Client: The target is an OmpA family protein from Cytophagales, possibly just one domain of it. Its sequence is MVRILRDYPTVEILIGGHTDNQGDPALNLKLSEDRVNEVKKYLVSKGIDAKRLTTQGFGGTEPIASNDQEETRRFNRRVEFTITKK

The starting binder is a nanobody: EVQLVESGGGLVQAGESLRLSCAASGSISSLQVWGWYRQPPGKQREGVAAIFSDGTTNYAESVKGRFAISKANAKNTVYLQMNSLRPEDTAVYYCKVFEGFIAYWGQGTQVTVSS

Here is the predicted structure of the unmutated complex.
């Protein structure tokens, strides 16, 4: 991700945090928010302008795989980067 | 860079079928996950179907048995076959590719199912 942001200096991104649906939804929202804030801190430490980086936690509300089995549920525990401006 | 172009939305009657297509431009690695999401009127966006690079598929419970996701690797295209459509399937449908931790989204295509 750092290389892409350096190679394309006008790009802005949303850093989206996601969990599976296990446990307390409110805790999962906070966990997902905390995780992406740490990712943003890392990118800023690598010289990326903080104004290019937006963070949002989604908790478990946007699954990309079934939450019914650990084999597929683990894919929901993820960070997504979405390009918001080119 | 990947761009996604969705097509196949429209107005249909309950019980009818539609096929959505999502074509990707650009180079995509073999490790991508494709998904379809929808946003019903006044509701949060929800996952509908996903297909992984190994061909494994996943569906929301509300669409199991009615919808089918498939991928044409030679065309960099994913499809959503929607059968036995219901008014509650009315939504804007979005294609998404998740690759190398980057999510690429399509513009959305409206699907409206009348009773």
């Amino acid at each position: 991700m750092v290389r892409i942001l350096r190679d394309y200096p006008t790009v802005e991104i949303l850093i989206g945090g996601h969990t599976d649906n296990q446990g307390d939804p409110a805790l999962n929202l906070k966990l997902s928010e905390d995780r992406v804030n740490e990712v943003k801190k890392y990118l800023v430490s690598k010289g990326i302008d903080a104004k290019r980086l937006t963070t949002q936690g989604f908790g478990g509300t946007e699954p990309i795989a079934s939450n019914d089995q650990e084999e597929t549920r683990r894919f929901n525990r993820r960070v997504e980067f979405t390009i918001t401006k080119k | 860079e990947v761009q996604l172009v969705e097509s196949g939305g429209g107005l249909v009657q309950a019980g009818e079928s539609l096929r959505l297509s999502c074509a990707a431009s650009g180079s995509i690695s073999s490790l991508q996950v494709w998904g379809w999401y929808r946003q019903p009127p006044g509701k949060q966006r929800e996952g509908v179907a996903a297909i992984f690079s190994d061909g494994t598929t996943n569906y929301a419970e509300s669409v199991k048995g009615r919808f089918a996701i498939s991928k044409a690797n030679a065309k960099n295209t994913v499809y959503l076959q929607m059968n036995s459509l219901r008014p509650e399937d009315t939504a804007v449908y979005y294609c998404k590719v998740f690759e190398g931790f980057i999510a690429y989204w399509g513009q959305g295509t409206q699907v409206t199912v009348s009773s």

What does the site look like?

Consultant: It spans a strand from Arg78 to Ile83, a loop from Glu62 to Ser66, nearby helices and the chain ends. Numbering is sequential along each chain, including the nanobody. All structures and effects here are model predictions, untested by experiment.

Client: Could the binder mutation Y104S weaken the interaction?

Consultant: Yes, it likely does. It removes an aromatic ring from CDR3, but neither version docks convincingly, so the comparison is uncertain and contacts can't explain it. The starting design remains the baseline.

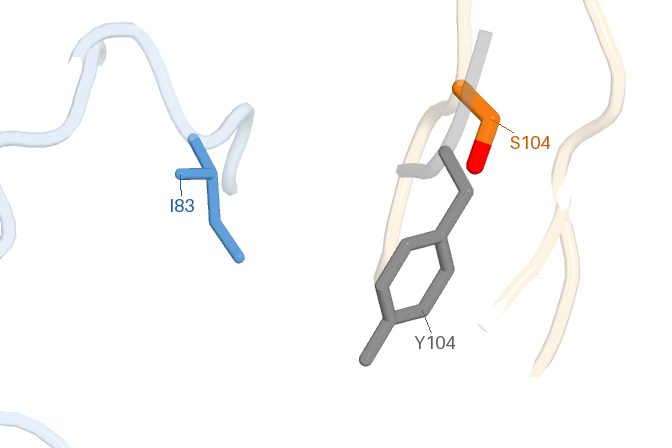
Y104S near target Ile83, with the old side chain gray, the new one orange and target residues blue. These views use one predicted model apiece and draw its polar contacts as dashes; the text goes by what most predictions agree on, which may be fewer bonds.

Client: What's the verdict on F52S+N58S+A103D+Y104F?

Consultant: Unfavourable, with weaker predicted binding. With two CDR2 and two CDR3 mutations, the binder still has no reliable placement, so the cause is unclear.

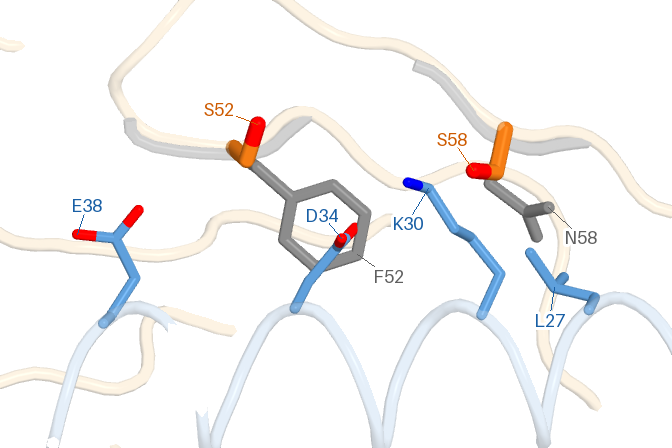
N58S and F52S near target Leu27, Lys30, Asp34 and Glu38, with the old binder laid onto the new pose.

Client: Suppose someone swaps in K96R+F101A+A103L+Y104F. Is that an upgrade?

Consultant: No, a predicted downgrade. This reworking of CDR3 leaves the pose just as unresolved, with no trustworthy contacts to interpret.

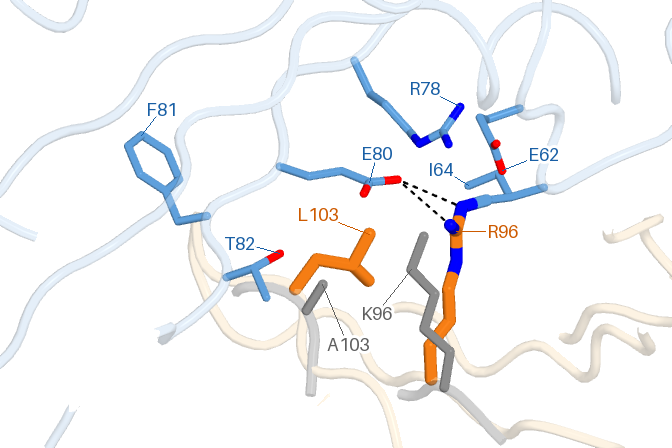
K96R and A103L near target Glu62, Ile64, Arg78, Glu80, Phe81 and Thr82.

Client: Does G55D+N58H+F98L+F101S favour binding or disfavour it?

Consultant: It favours it in the model, and becomes the baseline. A defined pose now emerges. In CDR2, His58 rests against target Ala65, while Asp55 has no lasting contact. In CDR3, Leu98 lies against target Glu80, and Ser101 both touches target Phe81 and forms a backbone-to-backbone hydrogen bond with it. The smaller CDR3 side chains may let the loop approach the strand, but this variant can't apportion credit.

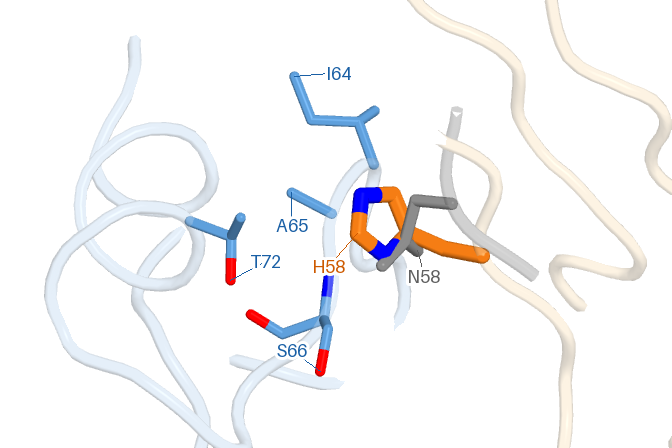
N58H near target Ile64, Ala65, Ser66 and Thr72.

Client: What's the binding outcome of I102Y?

Consultant: A predicted reduction. Ile102 in CDR3 only grazes target Met1 and Phe81, yet with tyrosine the pose becomes unreliable. Perhaps the large ring fits poorly there. The baseline keeps isoleucine.

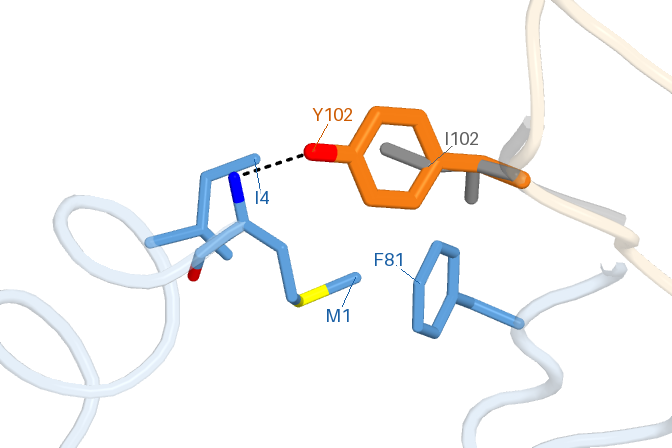
I102Y near target Met1, Ile4 and Phe81.

Client: With Q32D, would the binder hold the target more firmly?

Consultant: No, it's expected to hold about as firmly as before. Neither residue at this CDR1 position keeps in contact with the target, which probably explains why the added charge matters little. The baseline stands.

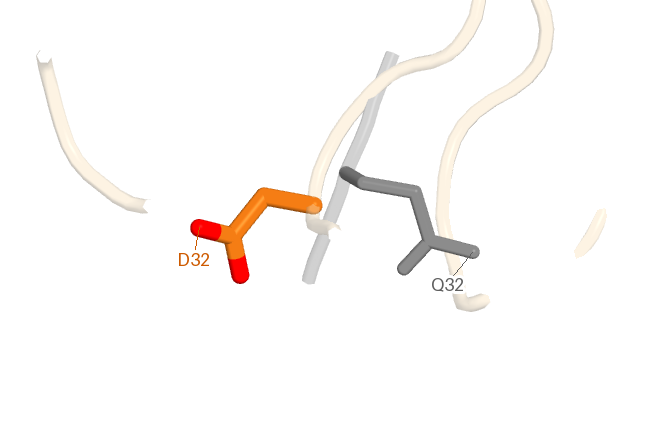
Q32D, with no target residue close enough to draw.

Client: Could A50D+H58K+K96E+S101I weaken the interaction?

Consultant: Yes, it likely weakens it greatly, and the defined pose is lost. In the baseline, Ala50 touches target Ile64, His58 touches target Ala65, and Ser101 bonds to the strand. Lys96 forms a salt bridge with target Glu80, despite the like-charged target Arg78 nearby. Reversing that lysine's charge, or pressing aspartate against hydrophobic Ile64, could be costly, though neither is isolated.

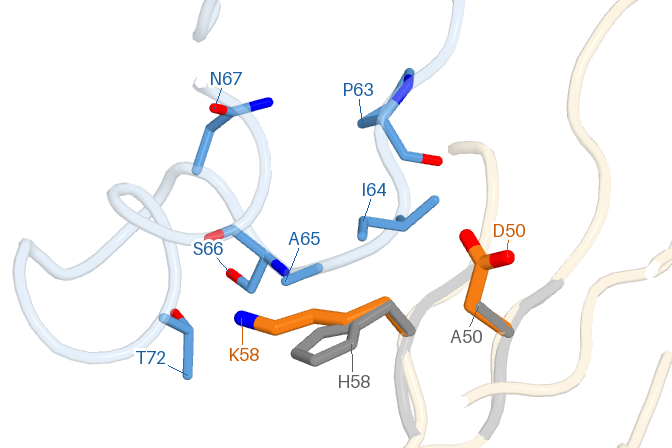
H58K and A50D near target Pro63 to Asn67 and Thr72, with the variant laid onto the earlier pose.

Client: What's the verdict on F52H?

Consultant: Very favourable: predicted binding improves greatly, giving a new baseline. Phe52 in CDR2 leans on target Ala65 and Phe75, whereas His52 hydrogen-bonds to the backbone of target Ile64. Histidine keeps a flat ring but adds polar nitrogens, which plausibly anchor it to that loop. Binder Glu1 also gains contact with target Lys86, and binder Ala103 with target Glu80.

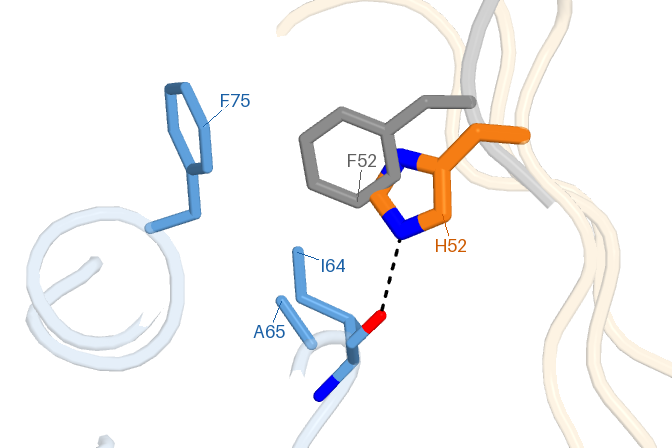
F52H near target Ile64, Ala65 and Phe75.

Client: Suppose we swap in L98F. Is that an upgrade?

Consultant: No, a large predicted downgrade. Leu98 touches target Glu80, and the restored phenylalanine reaches target Ile64 and Arg78 as well. More contact needn't mean better fit: the rigid ring may crowd this charged patch. Leucine stays.

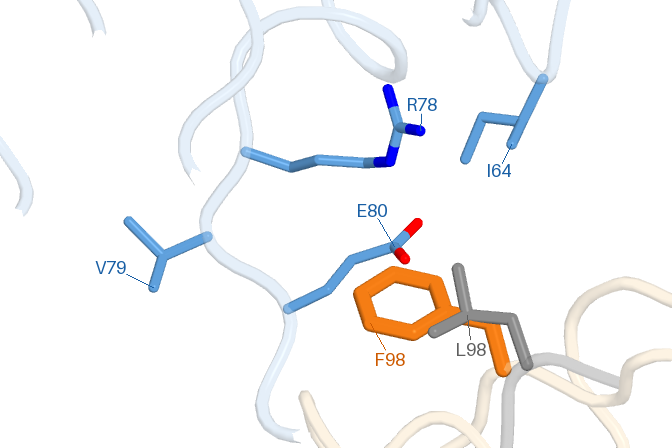
L98F near target Ile64, Arg78, Val79 and Glu80.

Client: Does V33Y+H58Y+S101I+A103T favour binding or disfavour it?

Consultant: It strongly disfavours it in the model. Where Val33 in CDR1 brushes target Ile64, tyrosine presses against it and hydrogen-bonds to target Glu80. Tyr58 adds Ile64 to histidine's contacts with target Pro63, Ala65 and Ser66.

However, Ile101 loses serine's backbone bond to target Phe81 and meets target Met1 and Ile4 instead. Thr103 keeps alanine's bond to Phe81, but positions 98 and 103 both lose Glu80. The added bulk may displace CDR3.

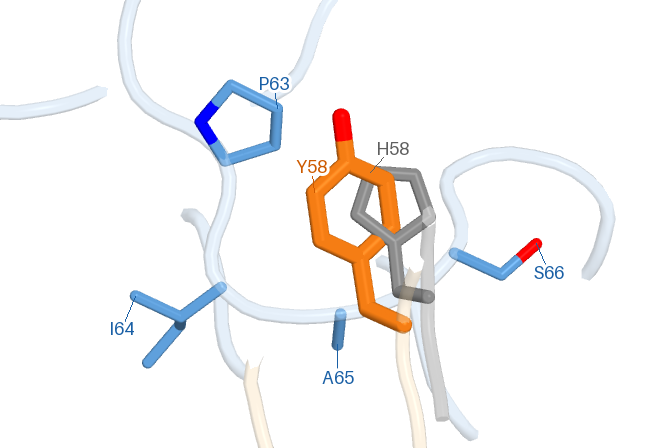
H58Y near target Pro63, Ile64, Ala65 and Ser66.

Client: What's the binding outcome of I28T+L31I+E99Q+S101I?

Consultant: No meaningful predicted shift, so the baseline stands. Positions 28 and 31 in CDR1 and 99 in CDR3 stay clear of the target. Here Ile101 preserves serine's contact and backbone bond with target Phe81, so isoleucine need not break that main-chain link.

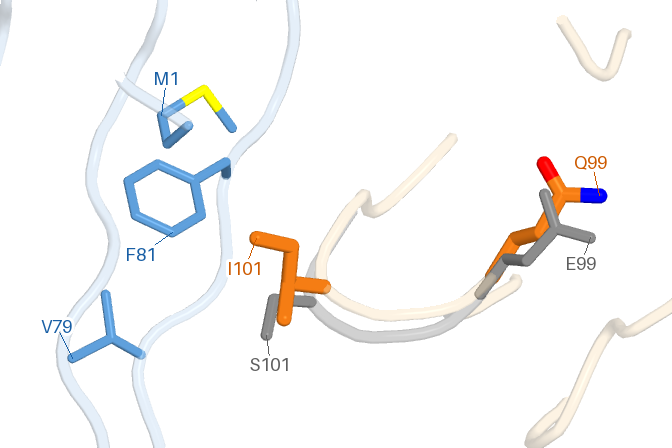
S101I and E99Q near target Met1, Val79 and Phe81.

Client: With K96L+S101I+I102Y+A103Y, would the binder hold on more firmly?

Consultant: No, far less firmly by prediction, with no dependable pose. Leucine can't make Lys96's salt bridge to target Glu80. Tyrosines replace Ile102, already a poor exchange alone, and little Ala103, which sits against target Glu80 and bonds to target Phe81. Lost charge pairing and crowding are both plausible causes.

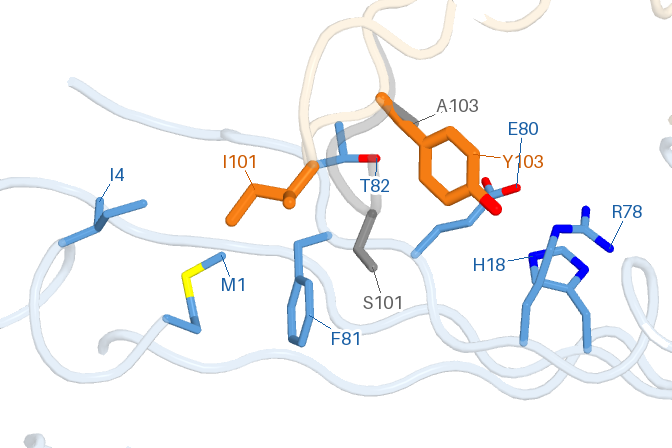
A103Y and S101I near target Met1, Ile4, Glu80, Phe81 and Thr82, with the variant laid onto the earlier pose.

Client: Could L31I+T56M+E99Q+S101I weaken the interaction?

Consultant: Unlikely; it should stay similar. Positions 31 and 99 remain out of contact, and Ile101 keeps its bond to target Phe81. In CDR2, Met56 reaches target Thr72 and Phe75, where threonine has no steady contact. His52 gains target Phe75 and His58 gains target Ile64. The contacts don't explain why there is no net benefit, and the baseline is unchanged.

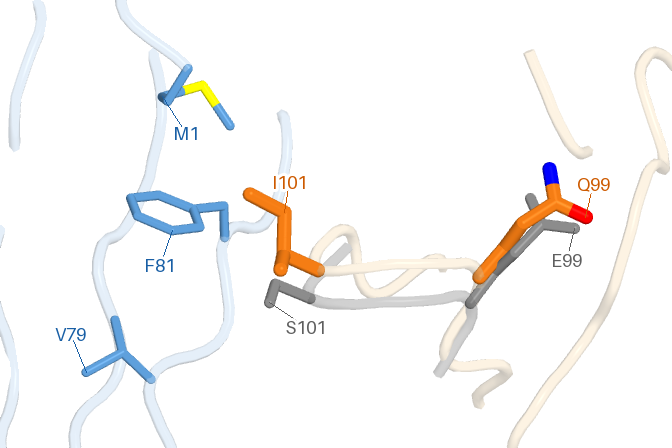
S101I and E99Q near target Met1, Val79 and Phe81.

Client: What's the verdict on T56M alone?

Consultant: Favourable: predicted binding improves, and this becomes the baseline. Methionine again reaches target Thr72 and Phe75, with the same gains for His52 and His58, although Ala103 loses contact with target Glu80. The longer, flexible, nonpolar side chain seems to cover helical surface that threonine misses. Its companion mutations in the previous variant apparently offset that benefit.

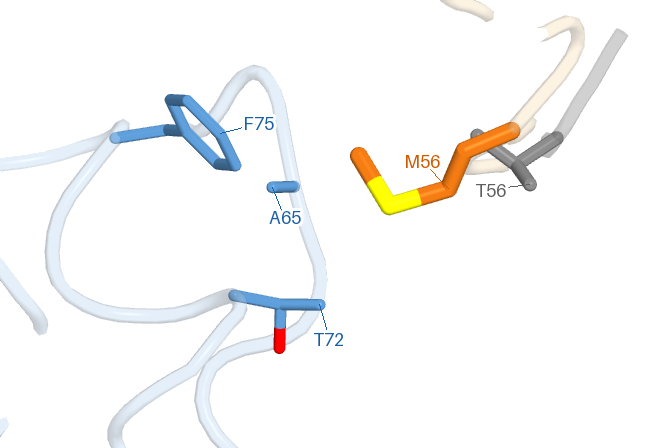
T56M near target Ala65, Thr72 and Phe75.

Client: Suppose someone swaps in L98Y+S101D+I102L+A103S. Is that an upgrade?

Consultant: No, a steep predicted downgrade. Asp101 and Ser103 retain the backbone bonds to target Phe81, and Ser103 adds a hydrogen bond to target Glu80. Leu102 touches Phe81 as well as target Met1, and binder Val33 settles against target Ile64. Tyr98 extends beyond Glu80 to target Ile64 and Arg78, just as phenylalanine does. That makes its ring a suspect, though the other mutations may contribute.

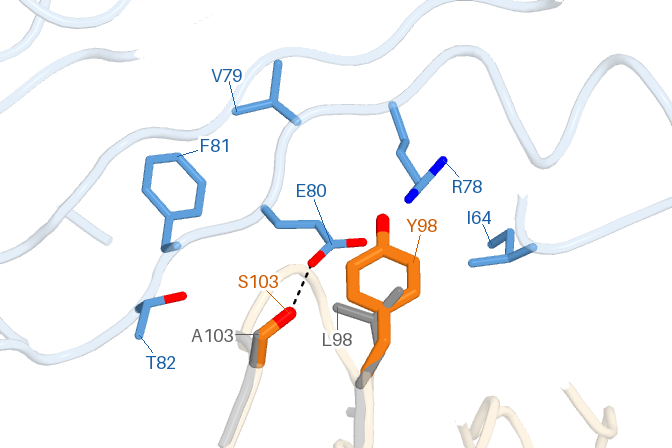
L98Y and A103S near target Ile64 and Arg78 to Thr82.

Client: Does K96P+L98K+S101D+I102M favour binding or disfavour it?

Consultant: It's predicted to disfavour it heavily, and the binder no longer docks reliably. Proline removes Lys96's salt bridge with target Glu80 and may distort CDR3. Lysine replaces Leu98 beside Glu80, potentially near the positive target Arg78. The mutations at 101 and 102 alter residues touching target Phe81 and Met1, so no single cause stands out.

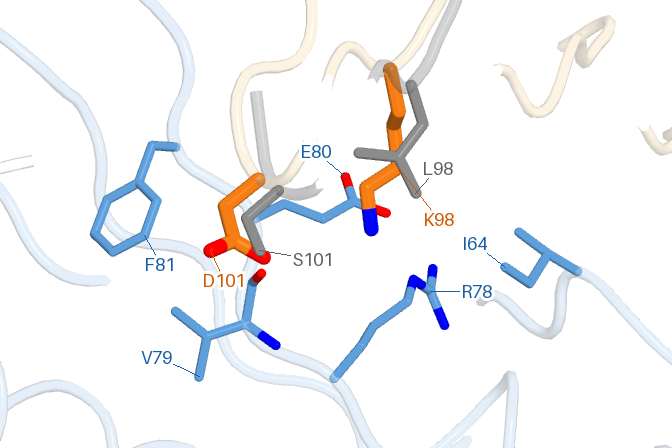
S101D and L98K near target Ile64 and Arg78 to Phe81, with the variant laid onto the earlier pose.

Client: Which design is best overall?

Consultant: The one carrying F52H+G55D+T56M+N58H+F98L+F101S, with a confidently modelled interface and far better predicted binding than the start. Its sequence is EVQLVESGGGLVQAGESLRLSCAASGSISSLQVWGWYRQPPGKQREGVAAIHSDDMTHYAESVKGRFAISKANAKNTVYLQMNSLRPEDTAVYYCKVLEGSIAYWGQGTQVTVSS

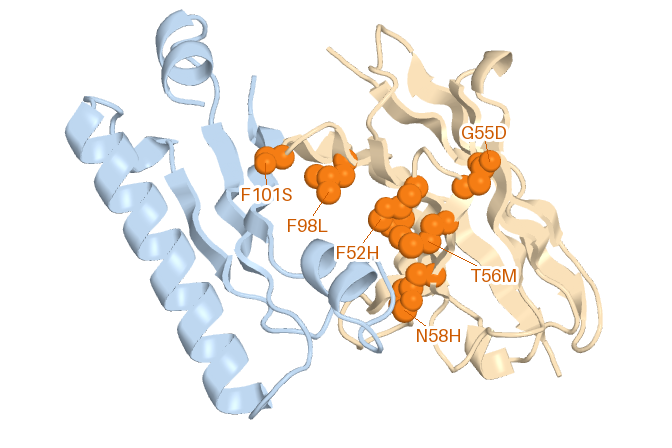
The final complex, with the target pale blue, the binder pale orange and side chains differing from the start as orange spheres.

Client: So what does this target want from a binder?

Consultant: The predictions favour CDR2 covering the target's loop and neighbouring helix. That means small Ala50 against Ile64, a hydrogen-bonding His52 at Ile64's backbone, a long nonpolar Met56 on Thr72 and Phe75, and His58 along Pro63 to Ala65.

Along the strand, they favour a positive Lys96 and an aliphatic Leu98 at target Glu80. Ser101 and Ala103 bond through their backbones to target Phe81, while Ile102 touches target Met1. The framework contributes too: Tyr37 contacts target Glu62, Arg45 forms a salt bridge with it, and Trp105 rests on target Thr82.

They argue against aromatic rings at 98 and tyrosine at 102. Replacing Lys96 or enlarging Ala103 also looks risky, though those mutations only appear in combinations. Extra contacts alone don't guarantee better predicted binding.